A lone tyrosine stands among the lysines, arginines and glutamates of one helical surface on an RNA-processing protein from a Euryarchaeota archaeon. That surface was the target for a 71-residue minibinder. Every structure and binding outcome here was computed, and none was measured.

Target sequence: MLYARISTERIGVLIGPEGATKDRLQKATGTRISVDSASGEVTIDHAEAQDPVLALKARDIVQAMARGFSEDRAFRLLDEDAYFEVLDIKDFAHSKNRVAQIRARLIGTRGKTRRLIEELTGVEVSVWGHTVALIGGTFEMAIAREAVFMLLRGSEHKTVYRFLERKRADLKVYQMGF

Starting binder: MDEKEYRKRDNAIAEKYDKKYDKIWEKYAKLGSKKGRLKELVEALKKMDKEMTALAKQYHKDQGLPPIPDN

The tyrosine is the target's Tyr161. It shares the site with two leucines, Leu116 and Leu120, and with many charged residues, including Lys112, Arg115, Glu119, Lys158, Arg162 and Glu165. The starting binder laid two helices across them, the first carrying its contacts from Asp10 to Trp25 and the second from Arg37 to Thr53. Below, residues numbered above 100 always belong to the target, and the rest to the binder.

Each round tested one mutation in the working design, meaning the best sequence up to that point.

## Round 1: Tyr21Leu

The binder's Tyr21, in the first helix, rested against the target's Tyr161. Relative to the starting sequence, Tyr21Leu was predicted to favor complex formation, and it entered the working design.

Leucine kept the contact with Tyr161. Nearby, Trp25 gained packing against Glu119 and Leu41 reached Leu116, although Asp18 lost some of its hold on Lys112. A smaller hydrophobic side chain may have let its neighbors settle more closely onto the target.

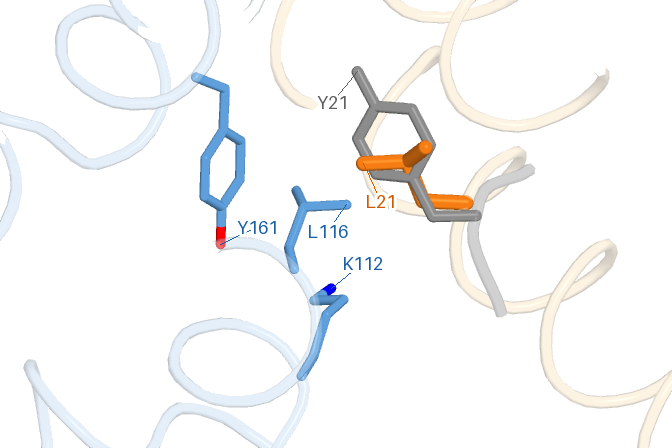
Tyr21Leu beside the target's Lys112, Leu116 and Tyr161, with the old side chain in gray, the new one in orange and target residues in blue. Each close-up shows one of several predicted models, with close polar atoms joined by dashes; the text counts only contacts that most of the models share.

## Round 2: Leu45Met

Leu45, in the binder's second helix, lay against the target's Leu120 and Glu165. When Leu45Met was introduced, predicted binding was greatly weakened, so leucine stayed.

Methionine kept both partners and added Leu116 and Tyr161, while Trp25 lost its packing on Glu119. The contacts do not explain so large a drop. Touching more residues need not mean fitting them better.

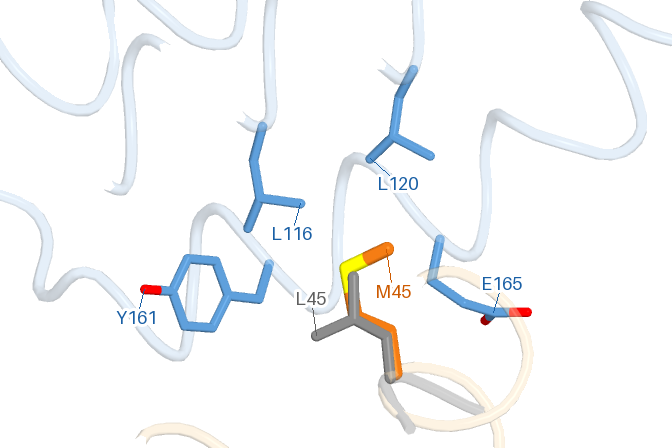
Leu45Met with the target's Leu116, Leu120, Tyr161 and Glu165.

## Round 3: Asn11Ala

Asn11, early in the first helix, formed a hydrogen bond to the target's Lys158. The Asn11Ala variant was expected to bind worse and was set aside.

Alanine made no lasting contact. Elsewhere the binder gained contacts with Tyr161 but gave up packing on Leu116 and Glu119. A methyl group cannot accept a hydrogen bond, though with these other shifts the missing bond may not have been the cause.

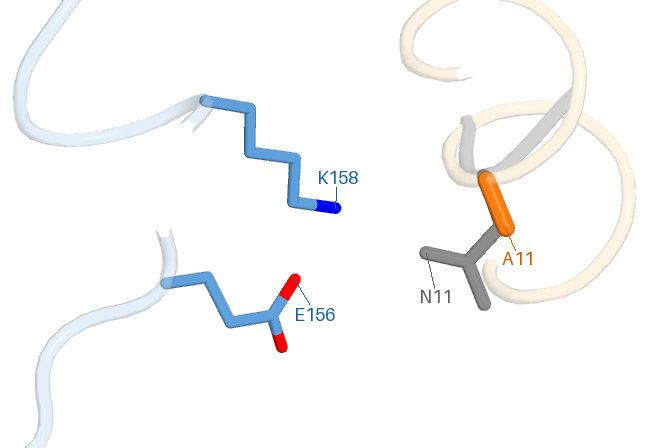
Asn11Ala near the target's Glu156 and Lys158.

## Round 4: Ala14Phe

One helical turn along, the binder's small Ala14 touched only the target's Lys158. With Ala14Phe, the modelled interface came out better than that of the working design, and the mutation was kept.

The new ring lay against His157, Lys158 and Tyr161. Asp18 also regained its closer hold on Lys112 and formed a hydrogen bond to Tyr161, while Leu38 and Leu41 each lost a contact. Phenylalanine probably filled space that alanine had left empty, covering two target rings and the hydrocarbon stem of the lysine.

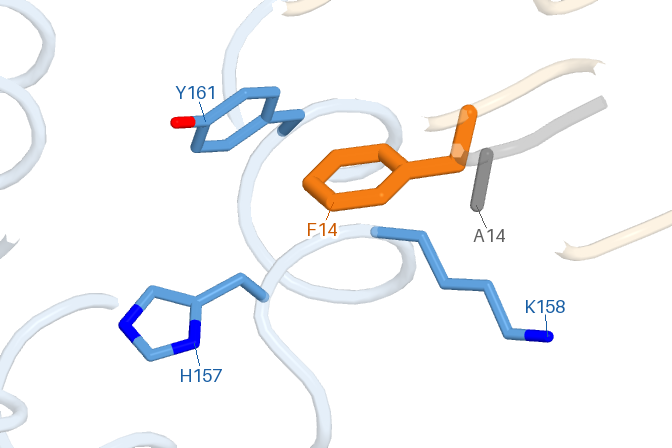
Ala14Phe with the target's His157, Lys158 and Tyr161.

## Round 5: Trp25Asp

Trp25, farther along the first helix, spread across the target's Lys112, Arg115, Leu116 and Glu119. Built into the working design, Trp25Asp loosened predicted binding drastically and was discarded.

The variant could not be placed on the target with confidence, leaving no new contacts to read. Aspartate might seem a natural partner for lysine and arginine, but the swap likely removed a broad nonpolar cover and put a negative charge near Leu116 and Glu119.

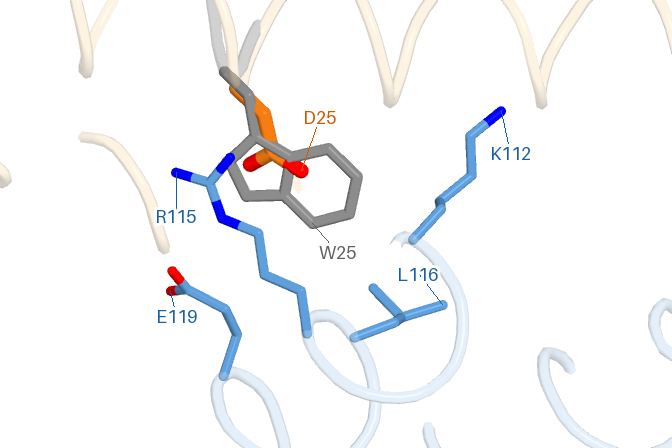
Trp25Asp laid onto the earlier design's pose, with the target's Lys112, Arg115, Leu116 and Glu119.

## Round 6: Leu21Phe

By now the binder's Leu21 touched both Leu116 and Tyr161 on the target. Compared with the working design, Leu21Phe appeared to disfavor the modelled complex, and leucine remained.

Phenylalanine touched the same two residues. However, Asp18 lost its hydrogen bond to Tyr161, and Leu45 shifted from Leu116 to Leu120. Leucine had now outperformed both tyrosine and phenylalanine, which suggests that an aromatic ring is too bulky or the wrong shape for this spot.

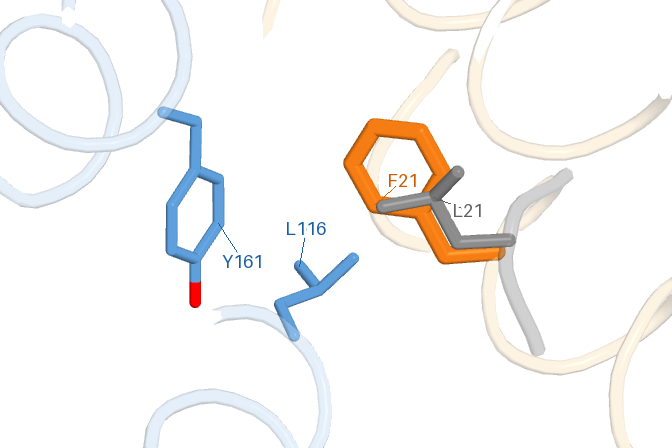
Leu21Phe with the target's Leu116 and Tyr161.

## Round 7: Asp10Leu

Asp10, at one end of the first helix's binding face, made a salt bridge with the target's Lys158. Once Asp10Leu was in place, computed binding fell steeply, and the mutation was dropped.

No reliable bound arrangement emerged. Leucine is close to aspartate in size but carries no charge, so the loss of the ion pair is a plausible cause.

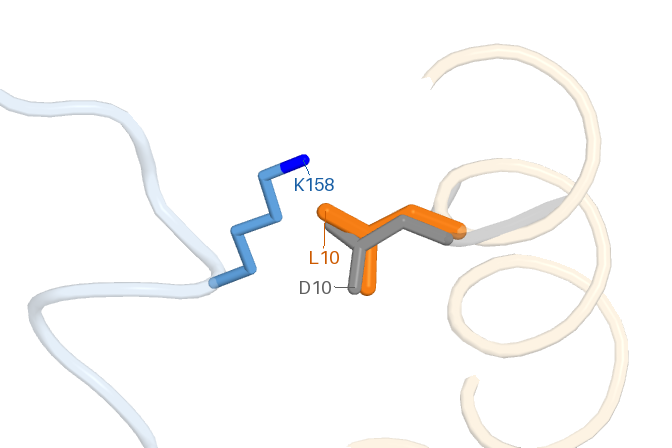
Asp10Leu laid onto the earlier design's pose, next to the target's Lys158.

## Round 8: Asp10Tyr

The same aspartate, paired with the target's Lys158, was next changed to tyrosine. The Asp10Tyr variant was predicted to bind far worse, so Asp10 stayed.

Tyrosine leaned on Lys158 and formed a hydrogen bond to Arg162, while Met52 lost touch with Lys158 and Asp18 lost its backbone hydrogen bond with Lys112. Two neutral replacements had now fared badly, suggesting that neither packing nor a hydrogen bond can stand in for the negative charge here.

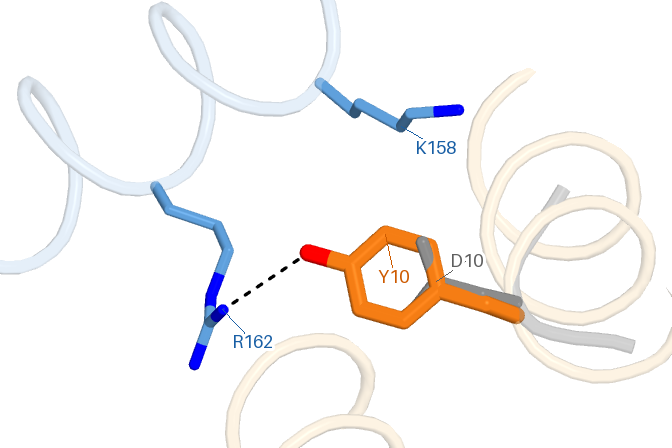
Asp10Tyr with the target's Lys158 and Arg162.

## Round 9: Asn11Tyr

The binder's Asn11 still had its hydrogen bond to the target's Lys158. The computed interface for Asn11Tyr was about as good as the working design's, and asparagine was retained.

Tyrosine found no steady partner, though Asp18 gained packing on Tyr161. The hydrogen bond therefore seems dispensable, at least with Phe14 present. The contacts leave it unclear why tyrosine was tolerated when alanine, tested in an earlier design, was not.

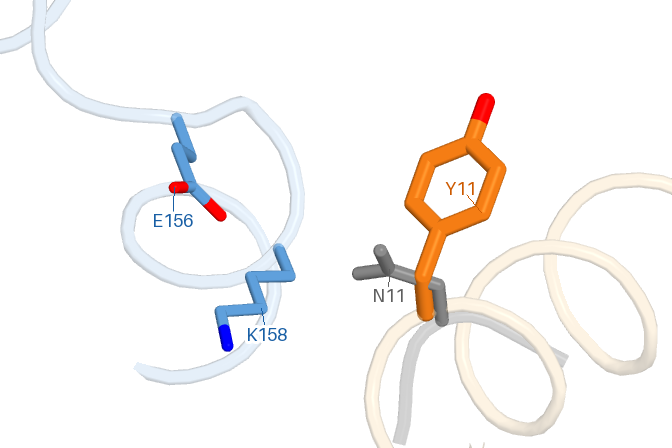
Asn11Tyr near the target's Glu156 and Lys158.

## Round 10: Asp18Asn

Asp18, midway along the first helix, held the target's Lys112 through a salt bridge, packing and a backbone hydrogen bond, and also hydrogen-bonded to Tyr161. Placed in the working design, Asp18Asn roughly preserved predicted binding. Without a gain, it was not carried forward.

Asparagine kept only a hydrogen bond to Lys112. A neutral group of similar shape apparently sufficed, perhaps because the binder's Asp22 could also offer that lysine a negative charge.

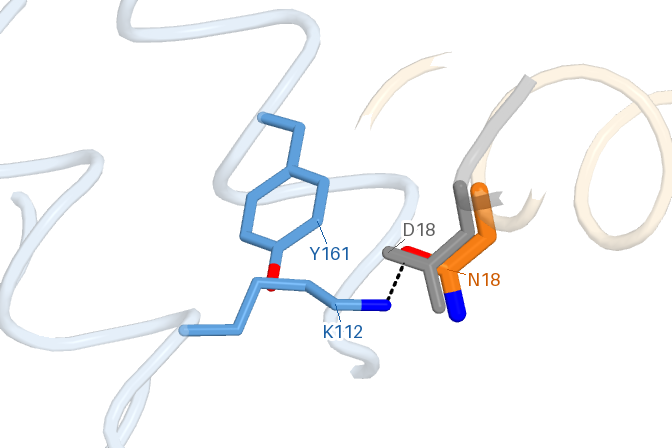
Asp18Asn with the target's Lys112 and Tyr161.

## Round 11: Asp18Arg

This mutation reversed the charge of Asp18, the binder's link to both Lys112 and Tyr161. Relative to the working design, Asp18Arg was predicted to make complex formation less favorable, and it was passed over.

Arginine made no consistent contact with the target, and Leu21 lost its packing on Leu116. Taken with the asparagine result, this suggests that the position can do without a negative charge but is poorly served by a long, positive side chain facing a lysine.

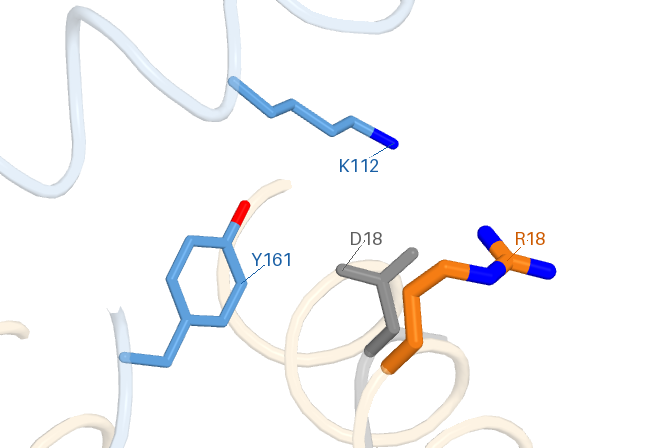
Asp18Arg with the target's Lys112 and Tyr161.

## Round 12: Trp25Ile

The binder's Trp25 still covered the target's Lys112, Arg115, Leu116 and Glu119. When Trp25Ile was introduced, modelled binding was essentially unchanged, and tryptophan stayed.

Isoleucine reached only Lys112 and Arg115, but Leu41 picked up Leu116, Leu38 met Glu119, and Asp22 moved against Lys112. Asp18 and Leu21 gave up some contacts. Unlike aspartate, isoleucine probably still gave the stems of the lysine and arginine a nonpolar partner while neighbors made up for its smaller size.

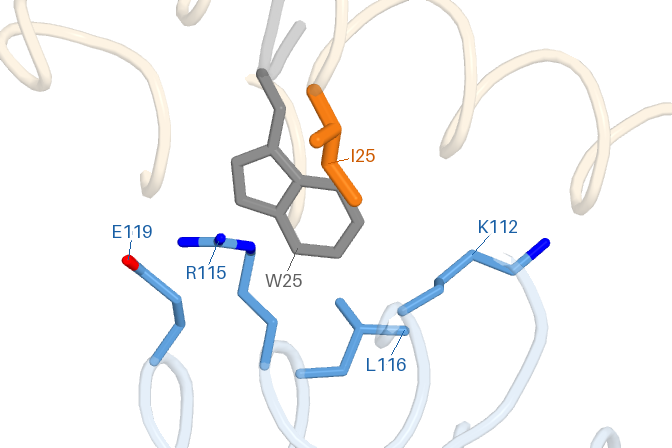
Trp25Ile with the target's Lys112, Arg115, Leu116 and Glu119.

## Round 13: Lys46Asp

Lys46, in the second helix, lay against the target's Glu165. The Lys46Asp variant was expected to bind much worse and went no further.

Aspartate formed a salt bridge with Arg168, but it also sat close to the like charge of Glu165 and no longer packed on it. With the binder's Asp49 already near that glutamate, the crowding of negative charges likely outweighed the new ion pair.

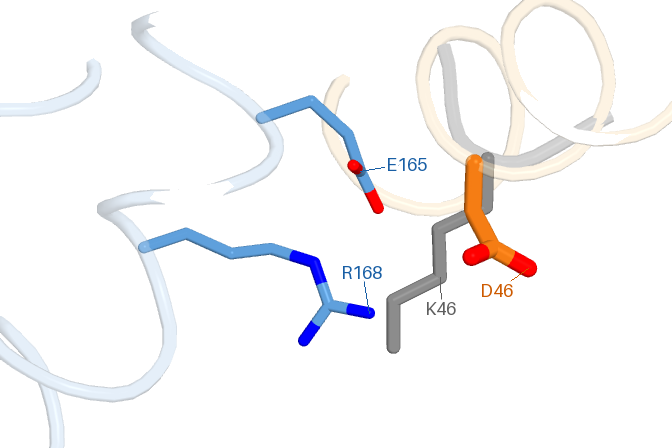
Lys46Asp with the target's Glu165 and Arg168.

## Round 14: Asp49Gly

Asp49, a turn along the second helix, made a salt bridge with the target's Arg162 while sitting near Glu165. For Asp49Gly, the predicted interface was about level with the working design's, and aspartate was left in place.

Glycine only grazed Arg162. Removing the side chain took away an attraction and a repulsion together, and the two may have roughly cancelled.

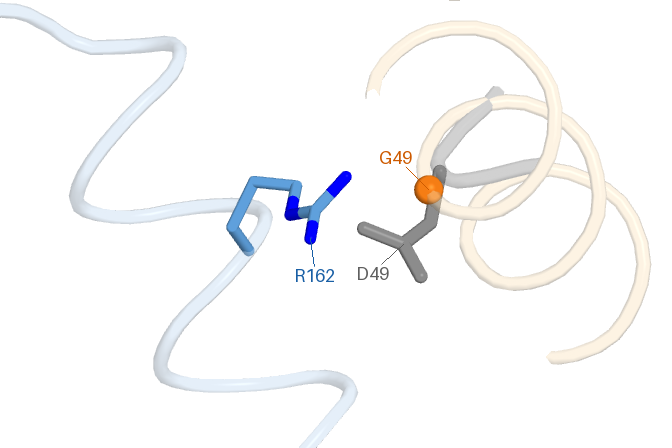
Asp49Gly beside the target's Arg162.

## Round 15: Lys46Glu

The binder's Lys46, resting on the target's Glu165, was this time exchanged for glutamate. In the working design, Lys46Glu loosened predicted binding, so lysine was kept.

Glutamate still packed on Glu165 but brought a like charge close to it, and Leu21 lost contact with Leu116. Both acids probably suffered from the same repulsion. The longer one may have cost less because it maintained the packing.

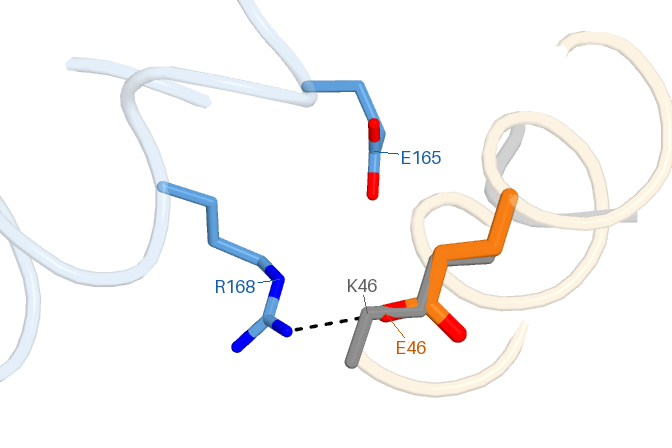
Lys46Glu with the target's Glu165 and Arg168.

## Round 16: Trp25Phe

Here a single ring replaced the double ring of the binder's Trp25, which spanned the target's Lys112, Arg115, Leu116 and Glu119. Relative to the working design, Trp25Phe was predicted to favor complex formation, and it was adopted.

Phenylalanine covered Lys112, Arg115 and Leu116, leaving Glu119 to the second helix. The surrounding contacts shifted just as they had with isoleucine, but phenylalanine also held on to Leu116. It may have been small enough to admit Leu38 and Leu41, yet large enough to span the nonpolar patch.

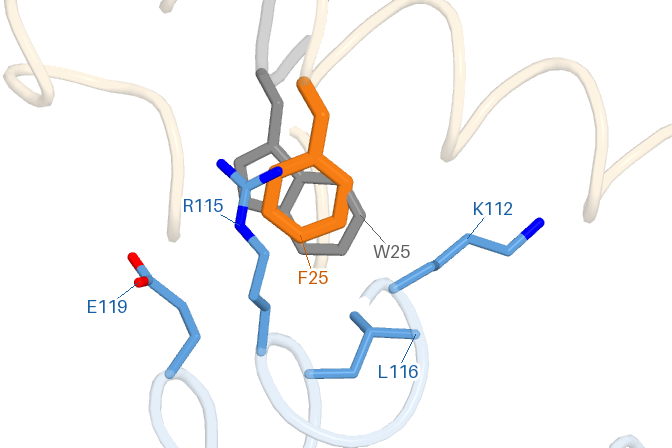
Trp25Phe with the target's Lys112, Arg115, Leu116 and Glu119.

## The resulting design

The best design overall carried Ala14Phe/Tyr21Leu/Trp25Phe, all on the first helix. It was predicted to bind far better than the starting sequence, with a confidently modelled interface.

Final binder: MDEKEYRKRDNAIFEKYDKKLDKIFEKYAKLGSKKGRLKELVEALKKMDKEMTALAKQYHKDQGLPPIPDN

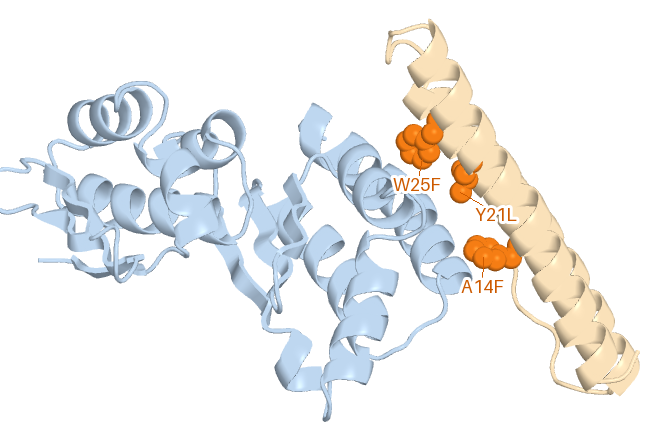
The whole final complex, with the target in pale blue, the binder in pale orange and the side chains that differ from the start as orange spheres.

## What this target wants

The predictions favor a row of well-fitted hydrophobic side chains on the binder's first helix. That means phenylalanine at 14 against the target's His157, Lys158 and Tyr161, leucine at 21 against Tyr161, and phenylalanine at 25 across Lys112, Arg115 and Leu116. On the second helix, they prefer leucine to methionine at 45, facing Leu120 and Glu165.

Around that core, they favor aspartate at 10 to pair with the target's Lys158, lysine at 46 beside Glu165, and aspartate or asparagine at 18 for Lys112. Position 49 tolerated glycine, and position 11 tolerated tyrosine, though alanine fared worse there.

The models argue against neutral replacements at 10, arginine at 18, aromatic rings at 21, aspartate at 25 and either acid at 46. On this surface, they reward side chains that suit the local space and charge more reliably than those that simply add contacts.